Designing a minibinder against an SsgA family regulator

The starting design is an 83-residue minibinder that lies across a Pseudonocardiaceae SsgA family sporulation and cell division regulator. All structures and outcomes here are model predictions; none comes from an experiment.

Target sequence: MAAACVERVFTVSLFSAPGSEAVRCRGLVDVVLRYAAADPYAVALSFAVAPRVGWRVSRELLTNGLSGPVGIGDVKVFPGPARVRIELASPTGRAAIFVHRTDLEKAIAATERLVRPGSEYVRIDWDRELSSLGVA

Starting design: NRRRLFFGFNFRGVSEREFREIMKEPVQAFLAELEAFYLRRAAGAPDPEAAERRARELIRAELKPFLPEALKAWAYYGARPDD

Computed backbone of the complex, before any changes:
């Protein structure tokens, strides 16, 4: 079946550092936001850097981050009136991106038109998911 | 029982492949509990084959909501794509 999806490209300010070093401004970088109905709880962020870096981030986390600081793991979101700060942590380094608030809001709204919040579970093929976990 | 299956899970740094591997055992344990409950009752029914089919429907209905909570929790930690 053809998968329904949303794709947005927008420009962010990027700060990053390996390990525990202080972050440095890396300038402006394009980010591709992709959302697929088949993976309805998450958004894929792909950063146009060398090597290319991708992150899978909760849609709900991004939405909640528009209203107050959120994050329990390697992704944290801090709201602002003009820009939203998204912090990304991994064992090899840390990054912070600043995305225009309206760009993020429009992208989230597009994903919500594809799959309504609260209805995500209807998009998952549960028989297939259960089979992949060993359930006959 | 479903709450115990998620108790103490920390999905920090867990890839999609790792998440699915981690989830196999809890899902199979919950399935075993559901089978013990529903299939025992079906075995005593007047039409055991029909009762078993109904029991299997109920088992899957209880099992299916289990995964959305795990998927939501895992997504909230964030992850890099599988290599």
């Amino acid at each position: 079946m053809a998968a329904a999806c949303v794709e947005r490209v927008f420009t962010v300010s990027l700060f990053s550092a390996p390990g525990s070093e202080a972050v440095r401004c890396r300038g402006l970088v394009d980010v591709v936001l992709r959302y697929a109905a088949a993976d309805p709880y998450a958004v894929a962020l792909s950063f146009a850097v060398a090597p290319r870096v991708g992150w899978r981030v909760s849609r709900e986390l991004l939405t909640n981050g528009l209203s107050g600081p959120v994050g329990i793991g390697d992704v944290k979101v801090f709201p602002g009136p003009a820009r939203v700060r998204i912090e990304l942590a991994s064992p090899t380094g840390r990054a912070a991106i600043f995305v225009h608030r309206t760009d993020l809001e429009k992208a989230i709204a597009a994903t919500e038109r594809l799959v309504r919040p609260g209805s995500e579970y209807v998009r998952i093929d549960w028989d297939r998911e259960l089979s992949s976990l060993g359930v006959a | 029982n479903r709450r115990r299956l998620f108790f103490g899970f920390n999905f920090r740094g867990v890839s999609e492949r790792e998440f699915r591997e981690i989830m196999k055992e809890p899902v199979q344990a919950f399935l075993a509990e559901l089978e013990a409950f529903y299939l025992r009752r079906a075995a005593g029914a007047p039409d055991p084959e029909a009762a078993e089919r109904r029991a299997r429907e109920l088992i899957r209905a209880e099992l299916k909501p289990f995964l959305p909570e795990a998927l939501k929790a895992w997504a909230y930690y964030g992850a890099r794509p599988d290599d």

The binder's two helices meet the target helix bearing Trp126 and Leu133, with salt bridges from binder Arg20 to target Glu129 and from binder Arg60 and Lys64 to target Asp127. The end of helix 2 lies near target Ile72, and the loop that follows runs along the target strand from Gly54 to Ser58. Each round changes the working design, the best so far, and is judged against it. Changes always refer to the binder, and target residues are identified as such.

Round 1. Problem: Is L71M + P81L expected to enhance or reduce affinity? Solution: It is expected to enhance it, and becomes the working design. In helix 2, Met71 packs against target Tyr41 and Trp126, as leucine did. In the tail loop, Pro81 only rested on target Gly54, whereas Leu81 forms a backbone hydrogen bond with it and also reaches target Trp55 and Arg56. Binder Val27 loses contact with target Leu133. Replacing proline frees a backbone NH, a plausible source of the gain, though neither change is tested alone.

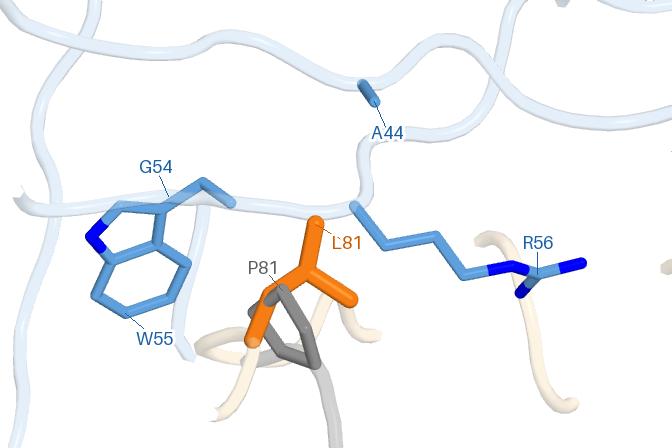
P81L beside target Gly54, Trp55 and Arg56, with the old side chain gray, the new one orange and target residues blue. Only one of the repeated predictions is pictured each time, with dashes for its possible hydrogen bonds; only those that persist from model to model count as bonds in the text.

Round 2. Problem: Classify the predicted effect of R12Y + Y77H + G78L on affinity. Solution: Strongly reducing, with no reliable placement on the target. Loop residue Arg12 had a salt bridge to target Asp74, which tyrosine cannot make. Tyr77, ending helix 2, lay against target Ile72 and Gly73 and paired its backbone with target Asp74 and Val75. Histidine offers less packing surface, while leucine adds bulk at neighboring Gly78. Any of these could be responsible.

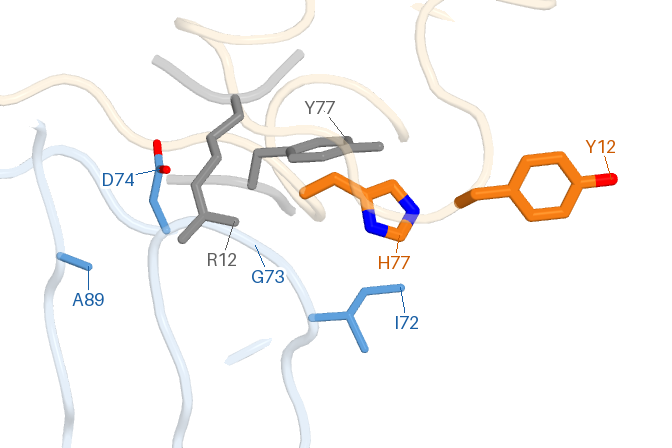
Y77H and R12Y with target Ile72, Gly73 and Asp74.

Round 3. Problem: Is the predicted interaction likely to be reinforced by R60H + L67F + Y76L? Solution: No, it is expected to be badly undermined, and the model cannot settle on a complex. All the changes lie in helix 2. Histidine is shorter than Arg60 and mostly neutral, a poor partner for target Asp127. Phenylalanine may crowd the place of Leu67 among target Trp126, Glu129, Leu130 and Leu133. Leucine lacks the hydroxyl that lets Tyr76 hydrogen-bond to target Asn64. Their effects cannot be separated.

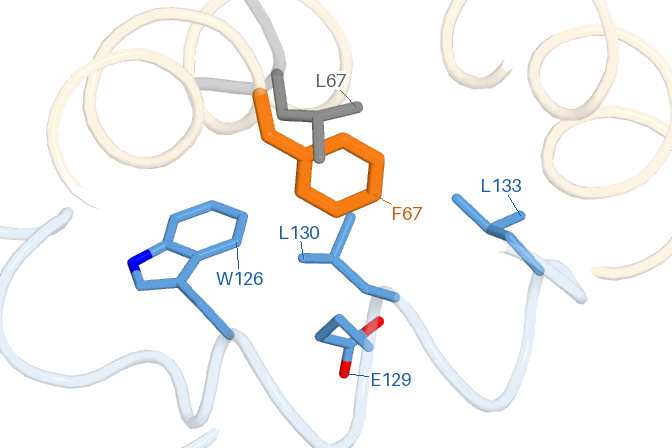
L67F among target Trp126, Glu129, Leu130 and Leu133.

Round 4. Problem: In brief, what is the expected effect of L63I + L67F on binding? Solution: It is expected to diminish binding greatly, leaving no trustworthy bound structure. Leu63, a helical turn before Leu67, packed against target Leu130 and Val135. Both replacements are hydrophobic, but isoleucine branches next to the backbone and phenylalanine is broad and rigid. This suggests that shape matters on this patch as well as greasiness.

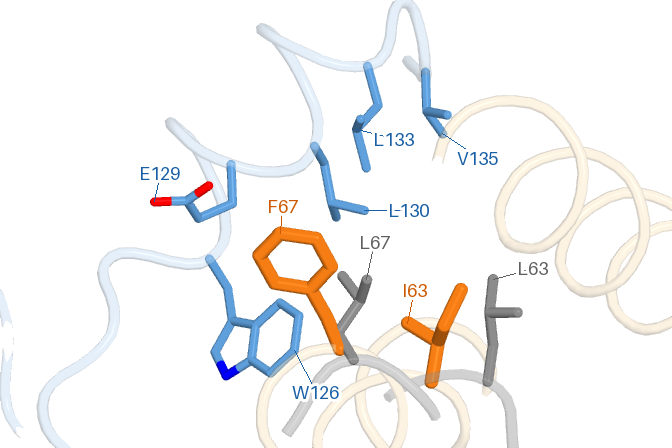
L67F and L63I with target Trp126, Leu130, Leu133 and Val135.

Round 5. Problem: Is Q28L + L67K + D83Q predicted to bind worse than the working design? Solution: Yes, far worse, and its position on the target is uncertain. Gln28 in helix 1 hydrogen-bonded to the backbone of target Leu133, which a leucine side chain cannot do. Lys67 would bring a charge into a largely hydrophobic site. Terminal Asp83 only grazed target Arg52, so it seems the least likely cause.

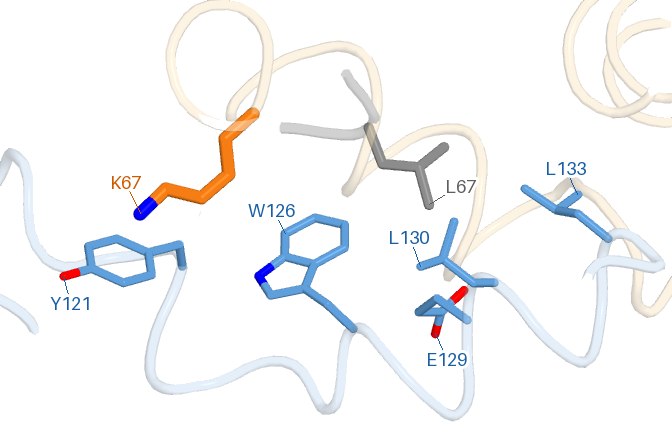
L67K, overlaid on the earlier design's pose, with target Trp126, Leu130 and Leu133.

Round 6. Problem: Estimate whether G78Q improves, impairs or maintains predicted binding. Solution: It is predicted to impair binding severely, with no dependable complex. Gly78, just past helix 2, only brushed target Arg56, Asp74 and Val75, so lost contacts explain little. Glycine may permit a backbone turn or close approach that a side chain prevents, which would also fit G78L in round 2.

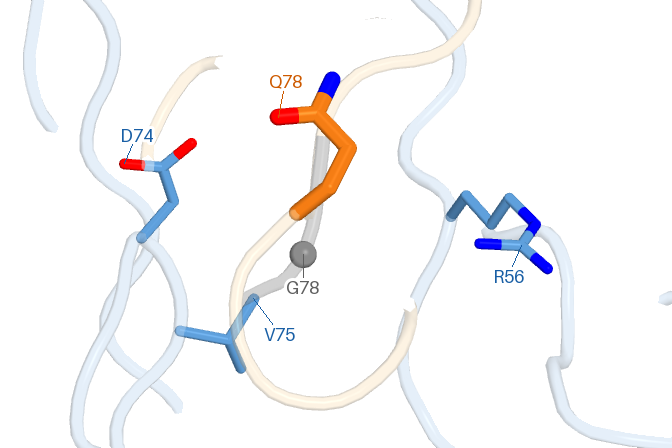
G78Q near target Arg56, Asp74 and Val75.

Round 7. Problem: Should K24A + Y76A be expected to raise or lower affinity? Solution: It is expected to lower it sharply, and no convincing pose emerges. Lys24 in helix 1 leaned on target Leu133. Tyr76 spread its ring over target Glu60, Leu61 and Ile72 while bonding to target Asn64. Alanine is probably too short for either role, though the pair does not show which loss matters more.

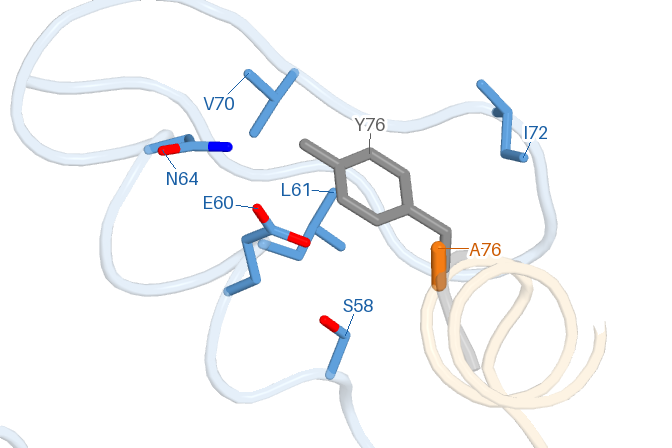
Y76A with target Glu60, Leu61, Asn64 and Ile72.

Round 8. Problem: Classify R20V + K64I + R80V as enhancing, reducing or neutral for predicted affinity. Solution: Heavily reducing, with the binder no longer clearly placed. Arg20 in helix 1 and Lys64 in helix 2 formed salt bridges with target Glu129 and Asp127, respectively, and tail residue Arg80 lay against target Val53 and Trp55. Shorter, uncharged side chains give up both reach and charge pairing, which plausibly suits this acidic target helix poorly.

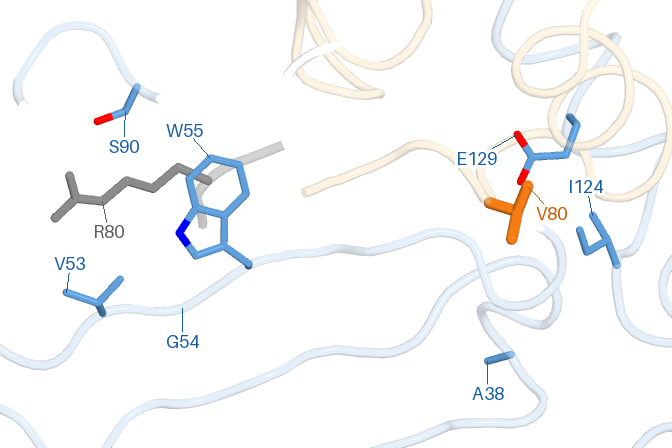
R80V, overlaid on the earlier design's pose, near target Val53, Gly54 and Trp55.

Round 9. Problem: Is K24M + L67Q likely to strengthen the predicted interaction? Solution: No, it is expected to weaken it greatly, and the modelled placement is unreliable. Methionine could in principle preserve the contact of Lys24 with target Leu133, but it drops the charge. Glutamine puts a polar amide where Leu67 met target Trp126, Leu130 and Leu133. Either change may contribute.

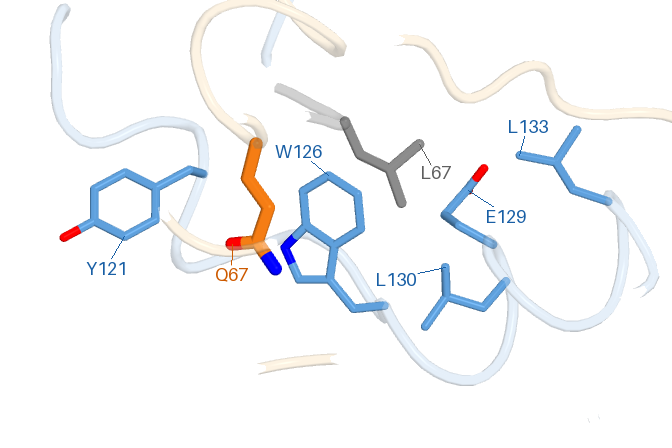
L67Q with target Trp126, Glu129, Leu130 and Leu133.

Round 10. Problem: What, in short, is L67A expected to do to binding? Solution: It is expected to diminish binding drastically, leaving no credible docked arrangement. Alanine suits a helix, so the probable cause is the gap left against target Trp126, Leu130 and Leu133. This isolates position 67. Together with the variants carrying phenylalanine, lysine and glutamine, it suggests a need for leucine's size, shape and nonpolar character.

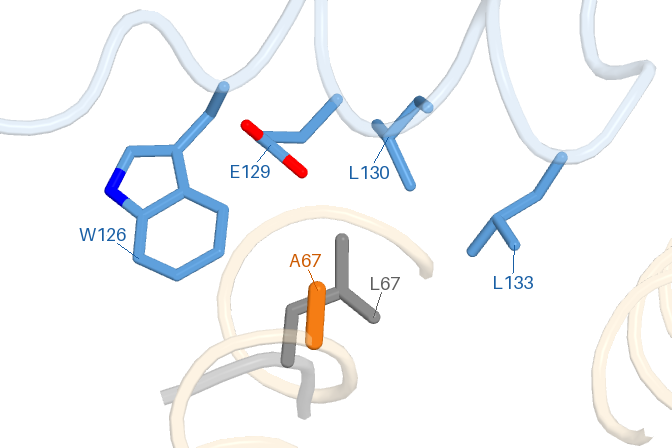
L67A facing target Trp126, Glu129, Leu130 and Leu133.

Round 11. Problem: Does L63P + Y77Q + R80T bind worse than the working design in the prediction? Solution: Yes, much worse, without a well-defined complex. Proline may disrupt helix 2 where Leu63 met target Leu130 and Val135. Glutamine removes the Tyr77 ring from target Ile72, and threonine has less reach than Arg80 toward target Val53 and Trp55. No single change can be blamed.

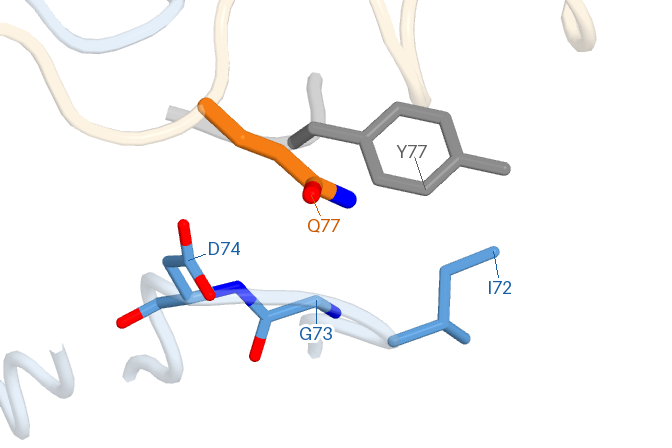
Y77Q beside target Ile72, Gly73 and Asp74.

Round 12. Problem: Is A79V predicted to improve, impair or maintain binding? Solution: It is predicted to improve binding, and joins the working design. Ala79 in the tail held target Arg56 through a backbone hydrogen bond. Val79 keeps that bond and adds packing against the same residue. Valine's branching also favors an extended backbone, which may help it lie along the target strand.

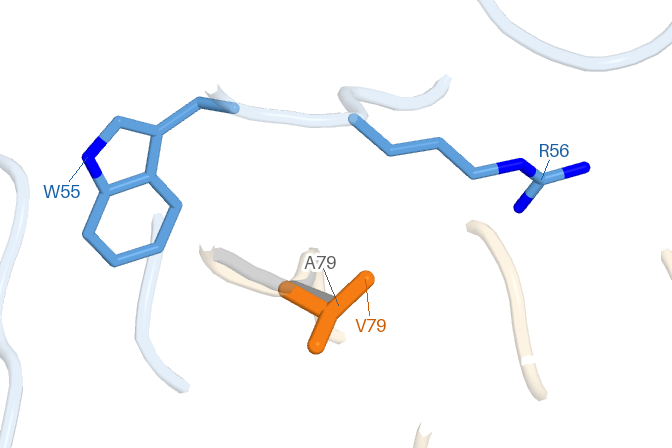
A79V beside target Trp55 and Arg56.

Round 13. Problem: Is K24F expected to be affinity-enhancing or affinity-reducing? Solution: It is expected to be strongly reducing, and the model finds no secure pose. In this working design, Lys24 makes only glancing contact with target Leu133, so contacts do not explain so large an effect. Its charge or flexibility may matter, as the variants carrying alanine and methionine here also fared badly.

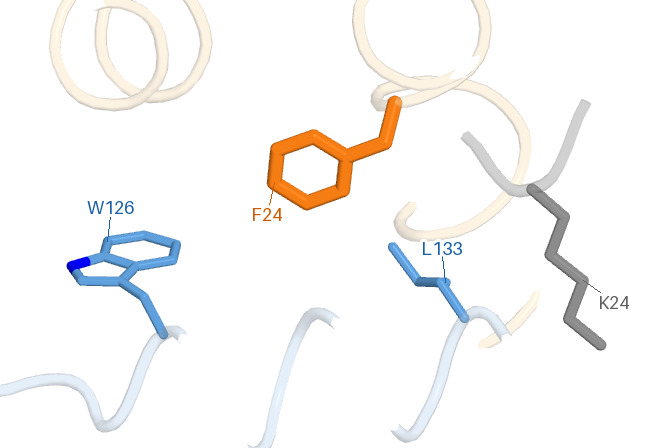
K24F, overlaid on the earlier design's pose, near target Trp126 and Leu133.

Round 14. Problem: How should L63R + P68K be classified for predicted affinity? Solution: As sharply reducing, with the binding arrangement left unresolved. In helix 2, Leu63 touched target Leu130 and Val135, and Pro68 sat against target Trp126. Both become long, charged residues facing hydrophobic surface, a likely mismatch, although their separate costs are unknown.

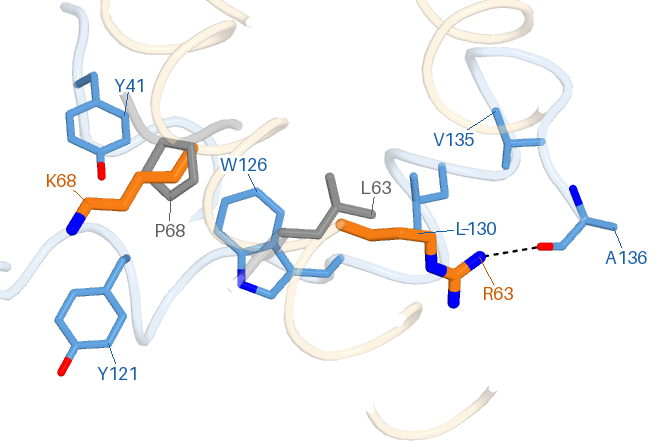
P68K and L63R with target Trp126, Leu130 and Val135.

Round 15. Problem: Is the predicted interaction likely to be reinforced by V79T? Solution: No, it is expected to be greatly undermined. Threonine swaps a methyl for a hydroxyl, keeping the backbone bond to target Arg56 but losing the packing. Elsewhere, binder Arg12 loses its salt bridge and packing with target Asp74, and binder Arg60 its bond to the backbone of target Asp127. Binder Gly13 gains a bond to target Asp74, and binder Glu16 a salt bridge to target Arg56. This wider shift may matter more than the local loss.

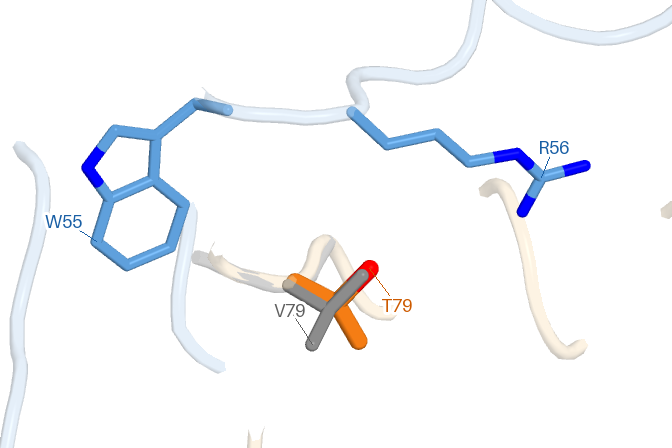
V79T with target Trp55 and Arg56.

Round 16. Problem: Briefly, what effect is P68A + V79T + D83N expected to have on binding? Solution: It is expected to enhance binding greatly, and becomes the working design. Ala68 still touches target Trp126, Thr79 again keeps only its backbone bond to target Arg56, and position 83 has no stable contact before or after. Binder Lys64 gains packing with target Tyr121, and binder Met71 with target Glu129. Binder Arg60 and Lys64 lose a backbone-directed bond and a salt bridge, respectively, to target Asp127, and binder Leu63 leaves target Leu130. Since V79T alone fared badly, the gain appears to depend on one or both companions. Removing proline may let helix 2 settle better, but that is not isolated.

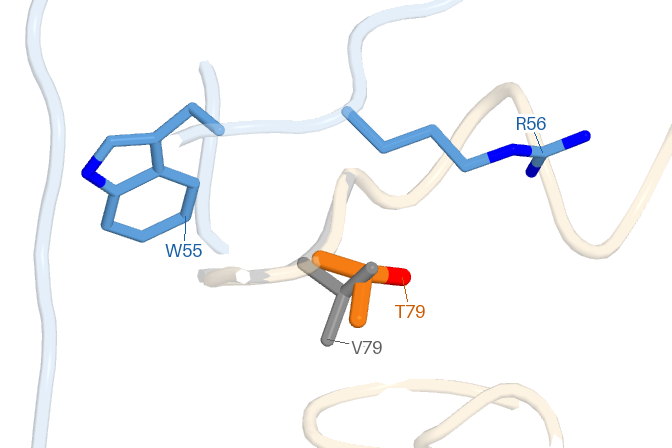
V79T next to target Trp55 and Arg56.

Round 17. Problem: Is R12K + V27P + L31I predicted to be a worse binder than the working design? Solution: Yes, far worse. Lys12 keeps the salt bridge to target Asp74 but loses arginine's packing. In helix 1, Pro27 loses valine's contact with target Leu133, and Ile31 gives up a faint touch on target Val135. Binder Gln28 loses its bond to the backbone of target Gly134. Binder Met71 trades target Trp126 for Ile124, while binder Leu63 and Leu67 gain contact with target Leu130. Proline distorting helix 1 is one plausible explanation.

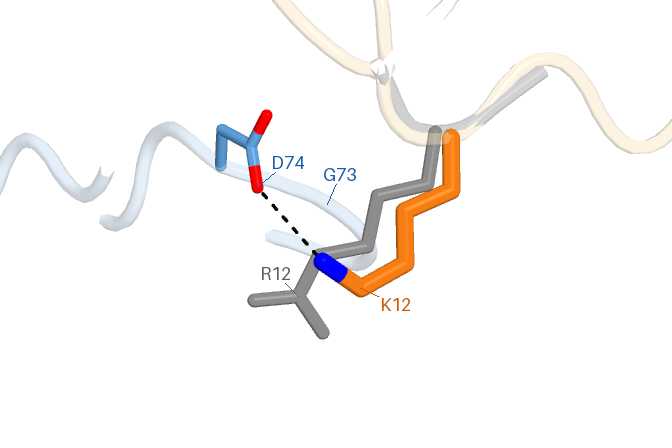
R12K near target Gly73 and Asp74.

Round 18. Problem: Estimate whether K72F + Y76W + Y77F improves, impairs or maintains predicted binding. Solution: It is predicted to impair binding considerably. In helix 2, Phe72 keeps contact with target Tyr41 and adds target Glu60. Trp76 adds packing with target Ser58 but loses the hydrogen bond to target Asn64. Phe77 stays on target Ile72 and bonded to target Asp74, but loses the backbone bond to target Val75. Further packing appears, including binder Phe7 on target Ile72, yet it apparently cannot offset the lost polar interactions.

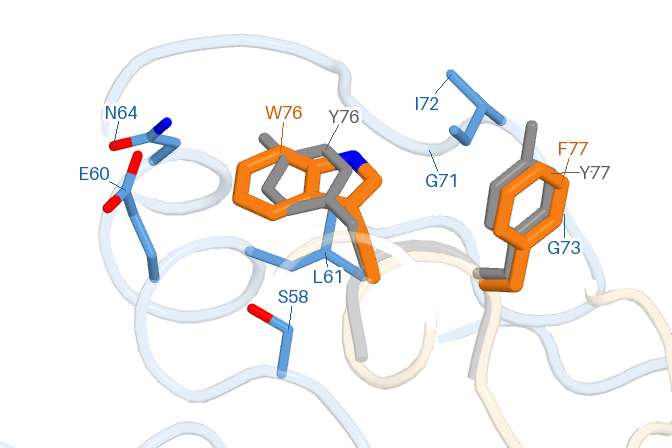
Y76W and Y77F with target Ser58, Glu60, Leu61, Asn64 and Ile72.

The best design overall comes from round 16 and carries P68A + L71M + A79T + P81L + D83N. It is predicted to bind far better than the start, with a confidently modelled interface.

Final design: NRRRLFFGFNFRGVSEREFREIMKEPVQAFLAELEAFYLRRAAGAPDPEAAERRARELIRAELKPFLAEAMKAWAYYGTRLDN

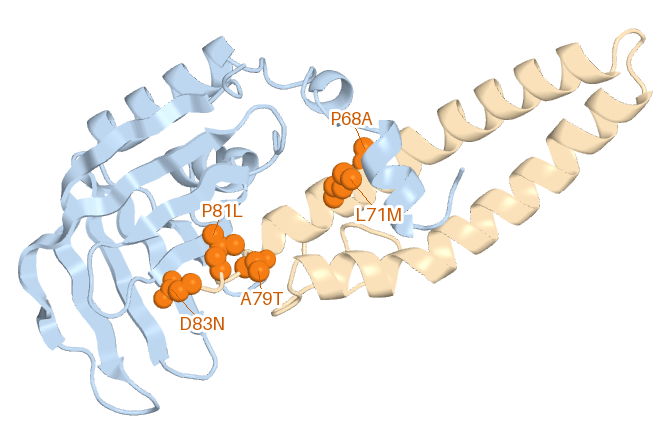
The whole final complex, with the target pale blue, the binder pale orange and side chains that differ from the start shown as orange spheres.

Against the target surface around Trp126, Leu133 and Val135, the predictions favor binder leucines at 63 and 67, with the clearest evidence for 67. Alanine at 68 and methionine at 71 complete that face in the best design. Around it, they favor keeping binder Lys24 and Gln28, along with arginines at 12, 20 and 60 to pair with target Asp74, Glu129 and Asp127. Apart from Lys24, these were changed only in combination.

Near target Asn64 and Ile72, the predictions favor binder tyrosines at 76 and 77, followed by glycine at 78. Along the target strand at Gly54 to Arg56, they favor backbone pairing from binder positions 79 and 81, with leucine at 81. Valine at 79 helps by itself, whereas threonine appears acceptable only alongside other changes.

The predictions argue against shrinking Leu67, putting charge on the hydrophobic face, introducing prolines into the helices, adding a side chain at 78, or trading hydrogen bonds and salt bridges for hydrophobic bulk.